User: The target is the von Hippel-Lindau disease tumor suppressor from Mytilus.

Target sequence: MATEKKEIKSLKSDETVYVAFQNRSPRNVTLYWHDYSGKLVRYAVIKSGGIYSIDTFVTHPWSVSDSKTGDRLFVDNQFVFFPKVQPQEGDEPRYDRFFIELPVYPLLIRCLQVIRKKIPKNEMDRLHIPDNLKHALKYVPDLKCSTYERFSIIDHDQS

Starting antibody Fv: VH: EVQLVQSGAEVKKPGSSVKVSCKASGGTFNRYAMSWVRQAPGQGLEWMGVILPIFDDTNYAQKFQGRVTITADESTSTAYMELSSLRSEDTAVYYCARGRRLTLEEGLEYWGQGTLVTVSS VL: NFMLTQPHSVSESPGKTVTISCTRSSGDIGFSYVQWYQQRPGSAPTTVIYENDKRPSGVPDRFSGSIDSSSNSASLTISGLKTEDEADYYCQSADTMENALVFGGGTKLTVL

Backbone model:
Amino acid sequence: MATEKKEIKSLKSDETVYVAFQNRSPRNVTLYWHDYSGKLVRYAVIKSGGIYSIDTFVTHPWSVSDSKTGDRLFVDNQFVFFPKVQPQEGDEPRYDRFFIELPVYPLLIRCLQVIRKKIPKNEMDRLHIPDNLKHALKYVPDLKCSTYERFSIIDHDQS
Amino acid sequence: EVQLVQSGAEVKKPGSSVKVSCKASGGTFNRYAMSWVRQAPGQGLEWMGVILPIFDDTNYAQKFQGRVTITADESTSTAYMELSSLRSEDTAVYYCARGRRLTLEEGLEYWGQGTLVTVSS
Amino acid sequence: NFMLTQPHSVSESPGKTVTISCTRSSGDIGFSYVQWYQQRPGSAPTTVIYENDKRPSGVPDRFSGSIDSSSNSASLTISGLKTEDEADYYCQSADTMENALVFGGGTKLTVL
Repeated sequence: MATEKKEIKSLKSDETVYVAFQNRSPRNVTLYWHDYSGKLVRYAVIKSGGIYSIDTFVTHPWSVSDSKTGDRLFVDNQFVFFPKVQPQEGDEPRYDRFFIELPVYPLLIRCLQVIRKKIPKNEMDRLHIPDNLKHALKYVPDLKCSTYERFSIIDHDQS
Repeated sequence: EVQLVQSGAEVKKPGSSVKVSCKASGGTFNRYAMSWVRQAPGQGLEWMGVILPIFDDTNYAQKFQGRVTITADESTSTAYMELSSLRSEDTAVYYCARGRRLTLEEGLEYWGQGTLVTVSS
Repeated sequence: NFMLTQPHSVSESPGKTVTISCTRSSGDIGFSYVQWYQQRPGSAPTTVIYENDKRPSGVPDRFSGSIDSSSNSASLTISGLKTEDEADYYCQSADTMENALVFGGGTKLTVL
């Protein structure tokens, strides 16, 4: 059953991992935990250049977005970060560092960002653009919106 | 055995600065969060800020932002807290306290003996 | 930002049981761990409960901690109360959004 796991949520695990998120972007970011129901829980804000350490579990997904604009950023080159099993080093926890960075945004996403910066929210319905783009303009970069997933960087292996 | 030993009591004039040291022994200095907590006479505990020594990363309570600087010297296993522009209401016992982890959520495990800072004219 | 509210004082007789409450003003008490510290006069605080209900080595098992989601509070319970338990007690949690520790106002326990 290759398609069973499309929902992004935490699963119960006894595999603790120790993570430090280092924000190498110029943005202040909000860190979200994807809970056991798949709901996004605001966990922390990480200032540009800052670090935030957590104890988490292998099956617990994490995501970040710009705290001001909601634009999604990468953690470890992915929009949804899944912690990985760590080698043990004695009894003291070792925190592995993972970087928060700006992605190269697809052209559509970048255009939406520019429009939002320039056009008041109450005038967006007046734009002479297709309704699906008006919808994307209003709701992207919502973390649950699939627009980012459809316009992710294209794999070199695309057939 | 983990021990945190702080520098001795100080008497300061308003407008000056104080720098309190906290030397850690036992355990690995740079793998734990180090917080500073103060307690004015007859009052409760007040968190001032934290340093993550391995990352040289700090965060301060809003009340002290701009007046407090927390640093660490890994080679001597010593954390420092400097509070500037002292006022009489800064008279307190200042504690360093080591976290159980590099995170804050597990709280504080070991406390220094405290350093009394008295600010009087 | 949230506050932790404790009663200013509690008293009870030796041998009895006392419970000190710690109520979180906003957000779920269960979101972040709660610690409890004991401070005798003239001394630094020491940890008596960490991660809601765990005791450090050397802390007697008559000290216990608990969380109650319905009242949005944590509790420190001391059974078999002894005169040496007379101290100030502080609860503490983390504000993950501010990356900060939050202490309760403290509770003076008097053993009569």

Model: Every structure and outcome here reflects a computed view of the interface, not a measurement.

User: Numbering each chain sequentially, what does VH T103L do?

Model: VH T103, in CDR-H3, rests against target S53, I54 and Y95. Leucine ranks far worse, so the starting design remains the template. The variant has no reliable pose, possibly because the larger side chain crowds the target strand.

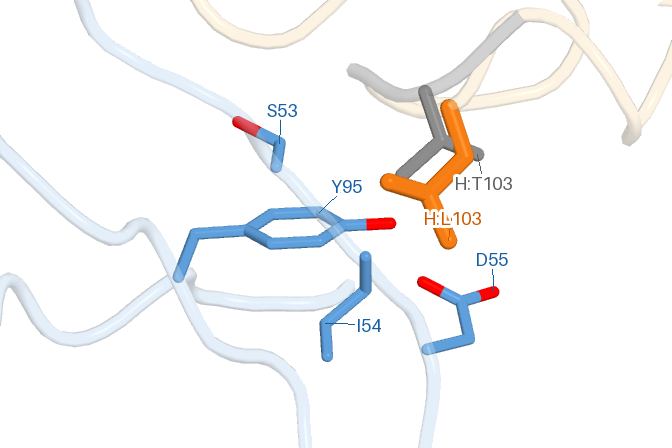
VH T103L overlaid on the template's pose, with the old side chain gray, the new one orange, and target S53, I54, D55 and Y95 blue. Only one of the repeated predictions is pictured each time, with dashes for its possible hydrogen bonds; the description keeps to bonds found in a majority of the models.

User: What about VL P56A?

Model: This CDR-L2 proline has no consistent target contact. Predicted binding is essentially unchanged, and the template keeps proline. Alanine makes no lasting contact either, which probably explains the tolerance.

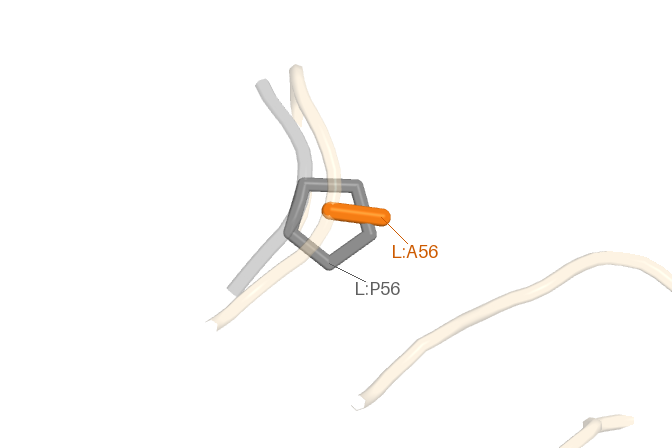
VL P56A, with no target residue near enough to show.

User: And VH D57R?

Model: VH D57, in CDR-H2, lies against target I51. Arginine is predicted to weaken binding greatly and is dropped. The complex becomes uncertain; a long, positive side chain may be a poor neighbor for isoleucine.

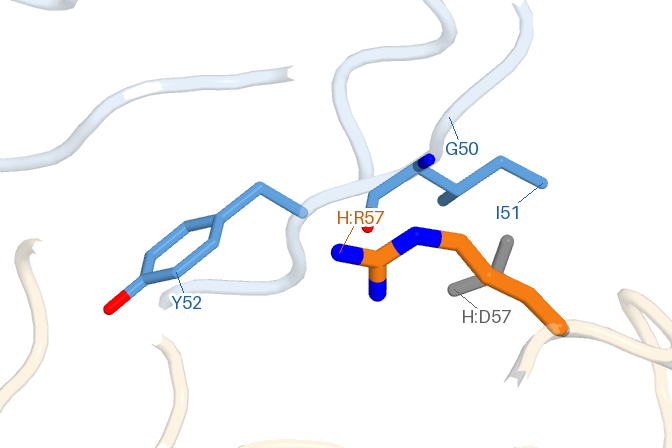
VH D57R on the template's pose, beside target G50, I51 and Y52.

User: How does VH T103M fare?

Model: This step again replaces the threonine touching target S53, I54 and Y95. It ranks far worse, with no dependable pose, so threonine stays. Methionine is more flexible than leucine, but both add bulk and remove a hydroxyl, suggesting a need for something small or polar.

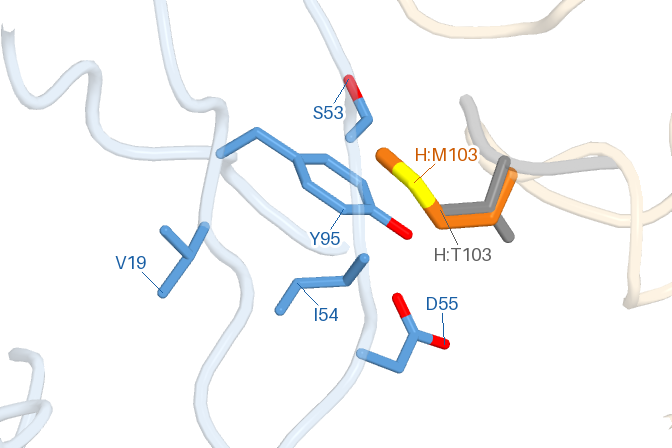
VH T103M on the template's pose, with target V19, S53, I54, D55 and Y95.

User: What happens with VH R101Y?

Model: VH R101, in CDR-H3, forms a salt bridge with target D55 and leans on target P93. Predicted binding is sharply reduced, and arginine is retained. The variant cannot be placed reliably, plausibly because neutral tyrosine cannot replace the charge pairing.

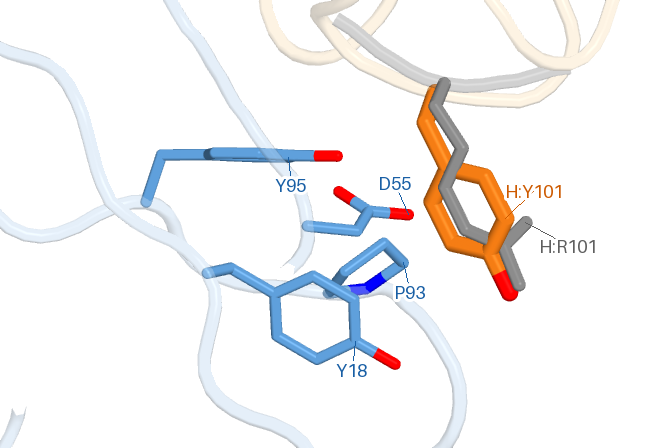
VH R101Y on the template's pose, with target Y18, D55, P93 and Y95.

User: What does VL T96V do?

Model: VL T96, in CDR-L3, touches target Y43 and hydrogen-bonds to its backbone, while its own backbone bonds to target Y52. Valine ranks far worse and is discarded. No clear pose emerges. Valine has nearly the same shape, so the missing hydroxyl is the likely cause.

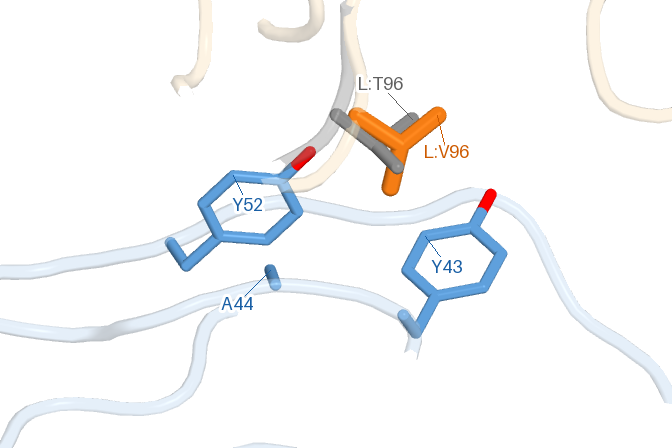
VL T96V on the template's pose, near target Y43, A44 and Y52.

User: And VH L52I?

Model: This CDR-H2 leucine only grazes target S53. The mutation is predicted to weaken binding greatly, so leucine stays. The pose is uncertain, and so faint a contact does not explain the loss. Branching nearer the backbone might disturb the loop.

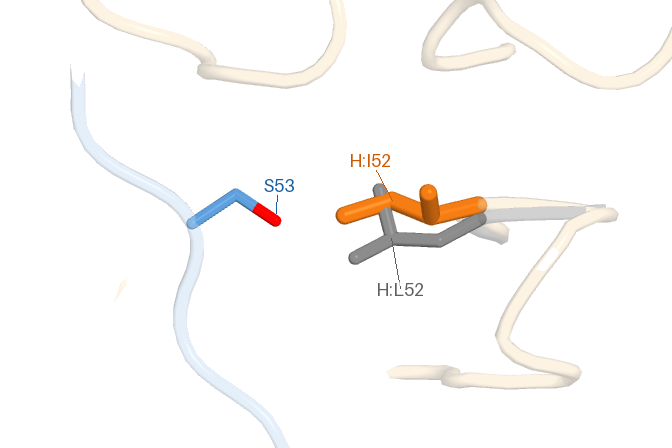
VH L52I on the template's pose, beside target S53.

User: How about VH L102P?

Model: VH L102, in CDR-H3, sits against target Y95. Proline ranks far worse and is not kept. There is no trustworthy pose; proline may sacrifice packing against the ring or constrain the loop.

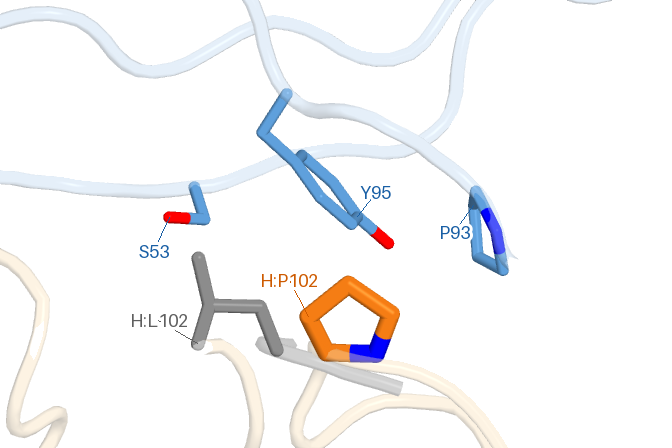
VH L102P on the template's pose, with target S53, P93 and Y95.

User: What comes of VH F55S?

Model: VH F55, in CDR-H2, nestles against target A20, I51 and R97. Predicted binding is greatly reduced, so phenylalanine remains. The binder has no settled placement, probably because small, polar serine cannot cover this largely nonpolar patch.

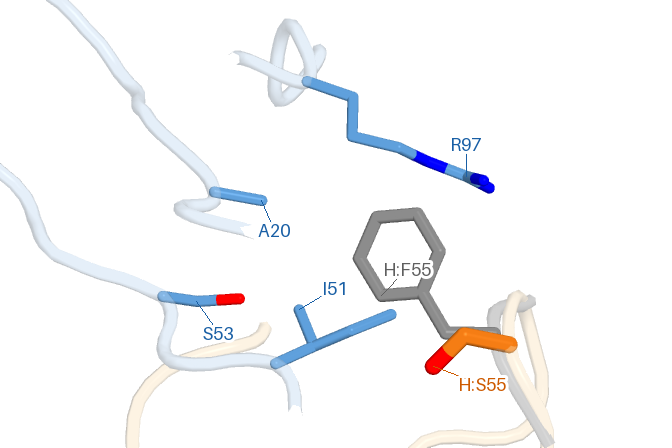
VH F55S on the template's pose, with target A20, I51, S53 and R97.

User: What about VH E106K?

Model: VH E106, in CDR-H3, holds its negative charge close to that of target D55. Lysine ranks far better, and this design becomes the template. It forms a salt bridge with target D55, so repulsion likely turns into attraction.

Elsewhere, VH T28 and R31 gain backbone-mediated hydrogen bonds with target E92. VH T103 trades packing against target I54 and Y95 for a bond to the target S53 backbone, and VL T96 loses its bond to target Y52.

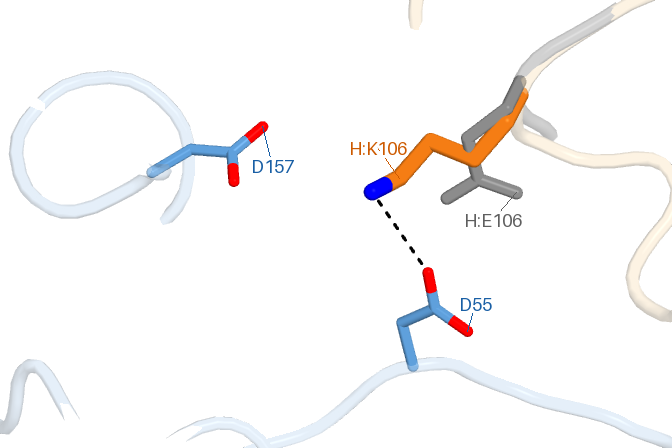
VH E106K, with the earlier binder overlaid on the new pose, near target D55 and D157.

User: How does VH L102T fare?

Model: The leucine contacts target Y95. Threonine is predicted to weaken binding greatly relative to the new template and is dropped. As with proline, the pose is unreliable, suggesting that the target ring needs leucine's hydrophobic reach.

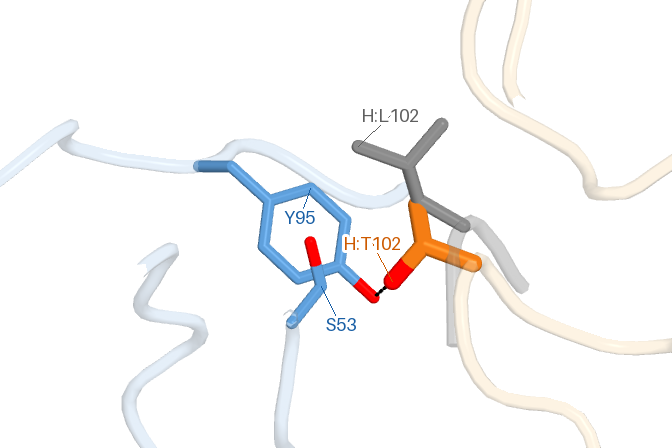
VH L102T beside target S53 and Y95.

User: And VH E109Q?

Model: This CDR-H3 glutamate makes no persistent target contact. Predicted binding is about the same, and the template stands. Glutamine does not engage the target either, so this charge seems to matter little.

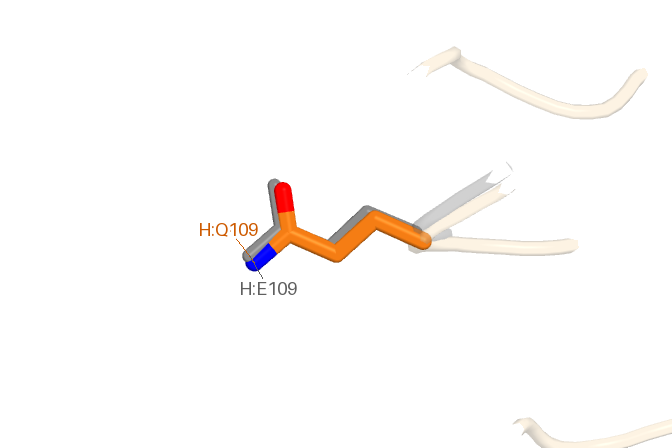
VH E109Q, with no target residue close enough to draw.

User: What does VH D57F do?

Model: The aspartate touches target I51. Phenylalanine is predicted to strengthen binding and joins VH E106K in the template. Its ring covers target G50 as well as I51, a surface that probably suits a flat aromatic group better than charged aspartate or arginine.

VH R31 also gains contact with target R94, VL T96 meets target Y52, and VL N99 hydrogen-bonds to the target I51 backbone. VH E105 loses its packing against target I54, as does VL F31 against target V41.

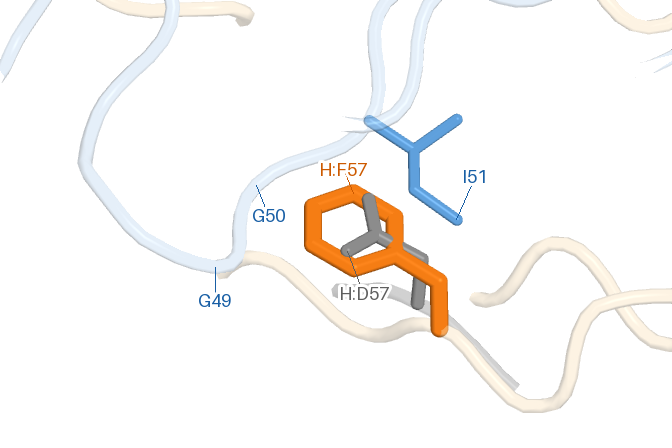
VH D57F beside target G49, G50 and I51.

User: How about VH F57Y?

Model: The phenylalanine lies over target G50 and I51. Tyrosine ranks about level, so phenylalanine stays. The same contacts persist, suggesting that the ring matters and the hydroxyl adds little.

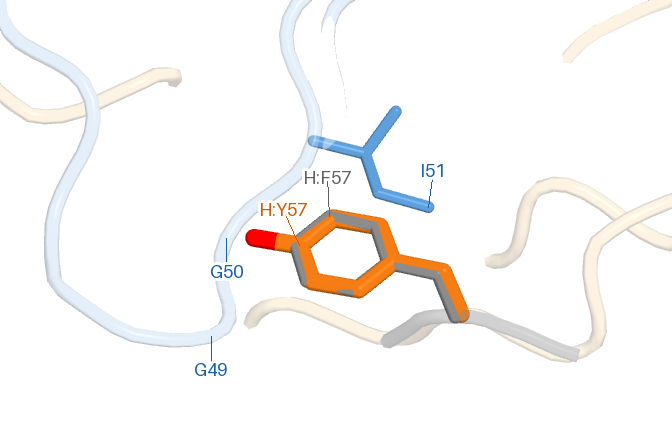
VH F57Y beside target G49, G50 and I51.

User: What happens with VH K106H?

Model: The lysine forms a salt bridge with target D55. Predicted binding is reduced, and the template keeps lysine. Histidine makes no stable target contact. Being shorter and mostly neutral, it presumably avoids glutamate's repulsion without supplying lysine's attraction.

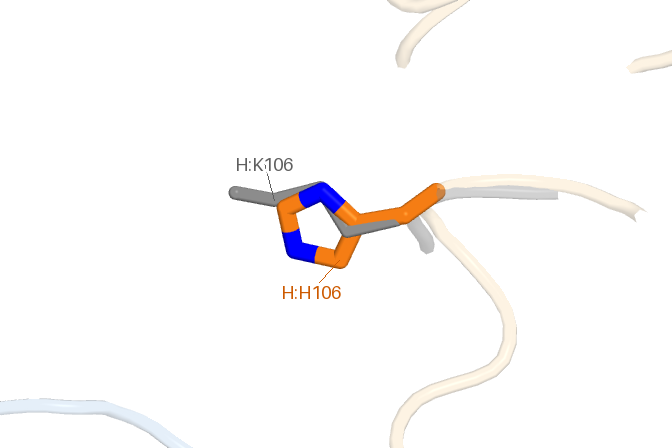
VH K106H, with the earlier binder overlaid on the new pose and no target residue near enough to show.

User: And VH T28N?

Model: VH T28, in CDR-H1, hydrogen-bonds to target E92 through its side chain and backbone. This step leaves predicted binding essentially unchanged and is not adopted. Asparagine keeps only the backbone bond, so the side-chain bond appears dispensable.

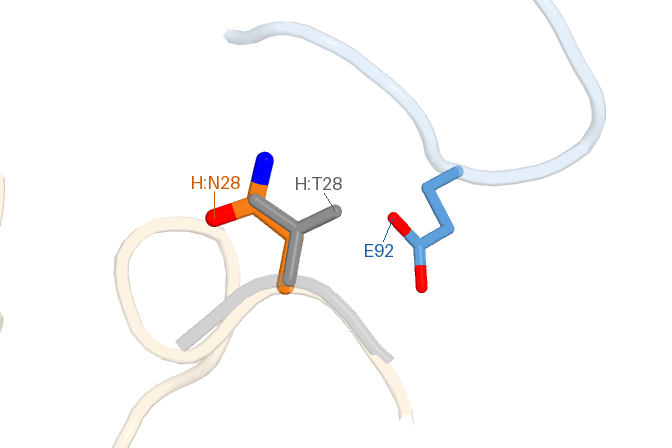
VH T28N beside target E92.

User: What about VH G27K?

Model: This CDR-H1 glycine just brushes target E92. Lysine ranks about the same, so glycine stays. It too only skims target E92, forming no salt bridge, which may be why the charge brings no benefit.

Meanwhile, VH T28 swaps its backbone bond to target E92 for packing, VH R31 loses contact with target R94, and VL E51 comes near the similarly charged target D157.

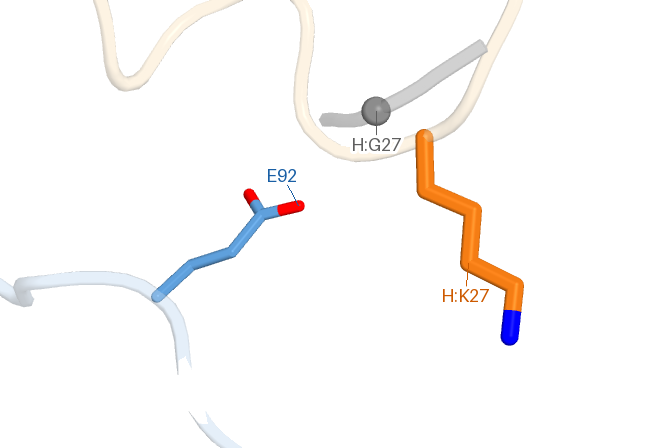
VH G27K beside target E92.

User: Which design is best overall?

Model: The template carrying VH E106K and VH D57F. It ranks far better than the start, and its interface is predicted with confidence.

Its sequence: VH: EVQLVQSGAEVKKPGSSVKVSCKASGGTFNRYAMSWVRQAPGQGLEWMGVILPIFDFTNYAQKFQGRVTITADESTSTAYMELSSLRSEDTAVYYCARGRRLTLEKGLEYWGQGTLVTVSS VL: NFMLTQPHSVSESPGKTVTISCTRSSGDIGFSYVQWYQQRPGSAPTTVIYENDKRPSGVPDRFSGSIDSSSNSASLTISGLKTEDEADYYCQSADTMENALVFGGGTKLTVL

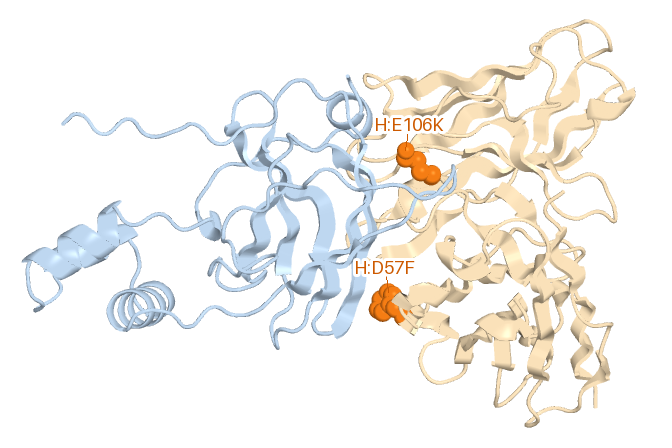
The whole final complex, with the target pale blue, the binder pale orange, and the side chains changed by VH D57F and E106K as orange spheres.

User: What does this target want from a binder?

Model: The predictions favor positive side chains that reach target D55, namely VH R101 and K106. They also favor aromatic rings around target I51, with phenylalanine at VH 55 and phenylalanine or tyrosine at VH 57. Leucine suits VH 102 against target Y95, while threonines at VH 103 and VL 96 can hydrogen-bond to the target backbone at S53 and Y43, respectively.

Around these, VH R31 pairs with target E89, VH Y32 bonds to target E92, VH E105 bonds to target Y43 and Y52, and VL M97 and N99 lie along the target's strands, though no mutation tests these positions.

The predictions argue against negative charge or histidine at VH 106, tyrosine at VH 101, arginine at VH 57, bulky hydrophobics at VH 103, smaller residues at VH 55 or 102, and even the conservative-looking VL T96V and VH L52I. The mutations tried at VH 27, 28 and 109 and VL 56 make little difference.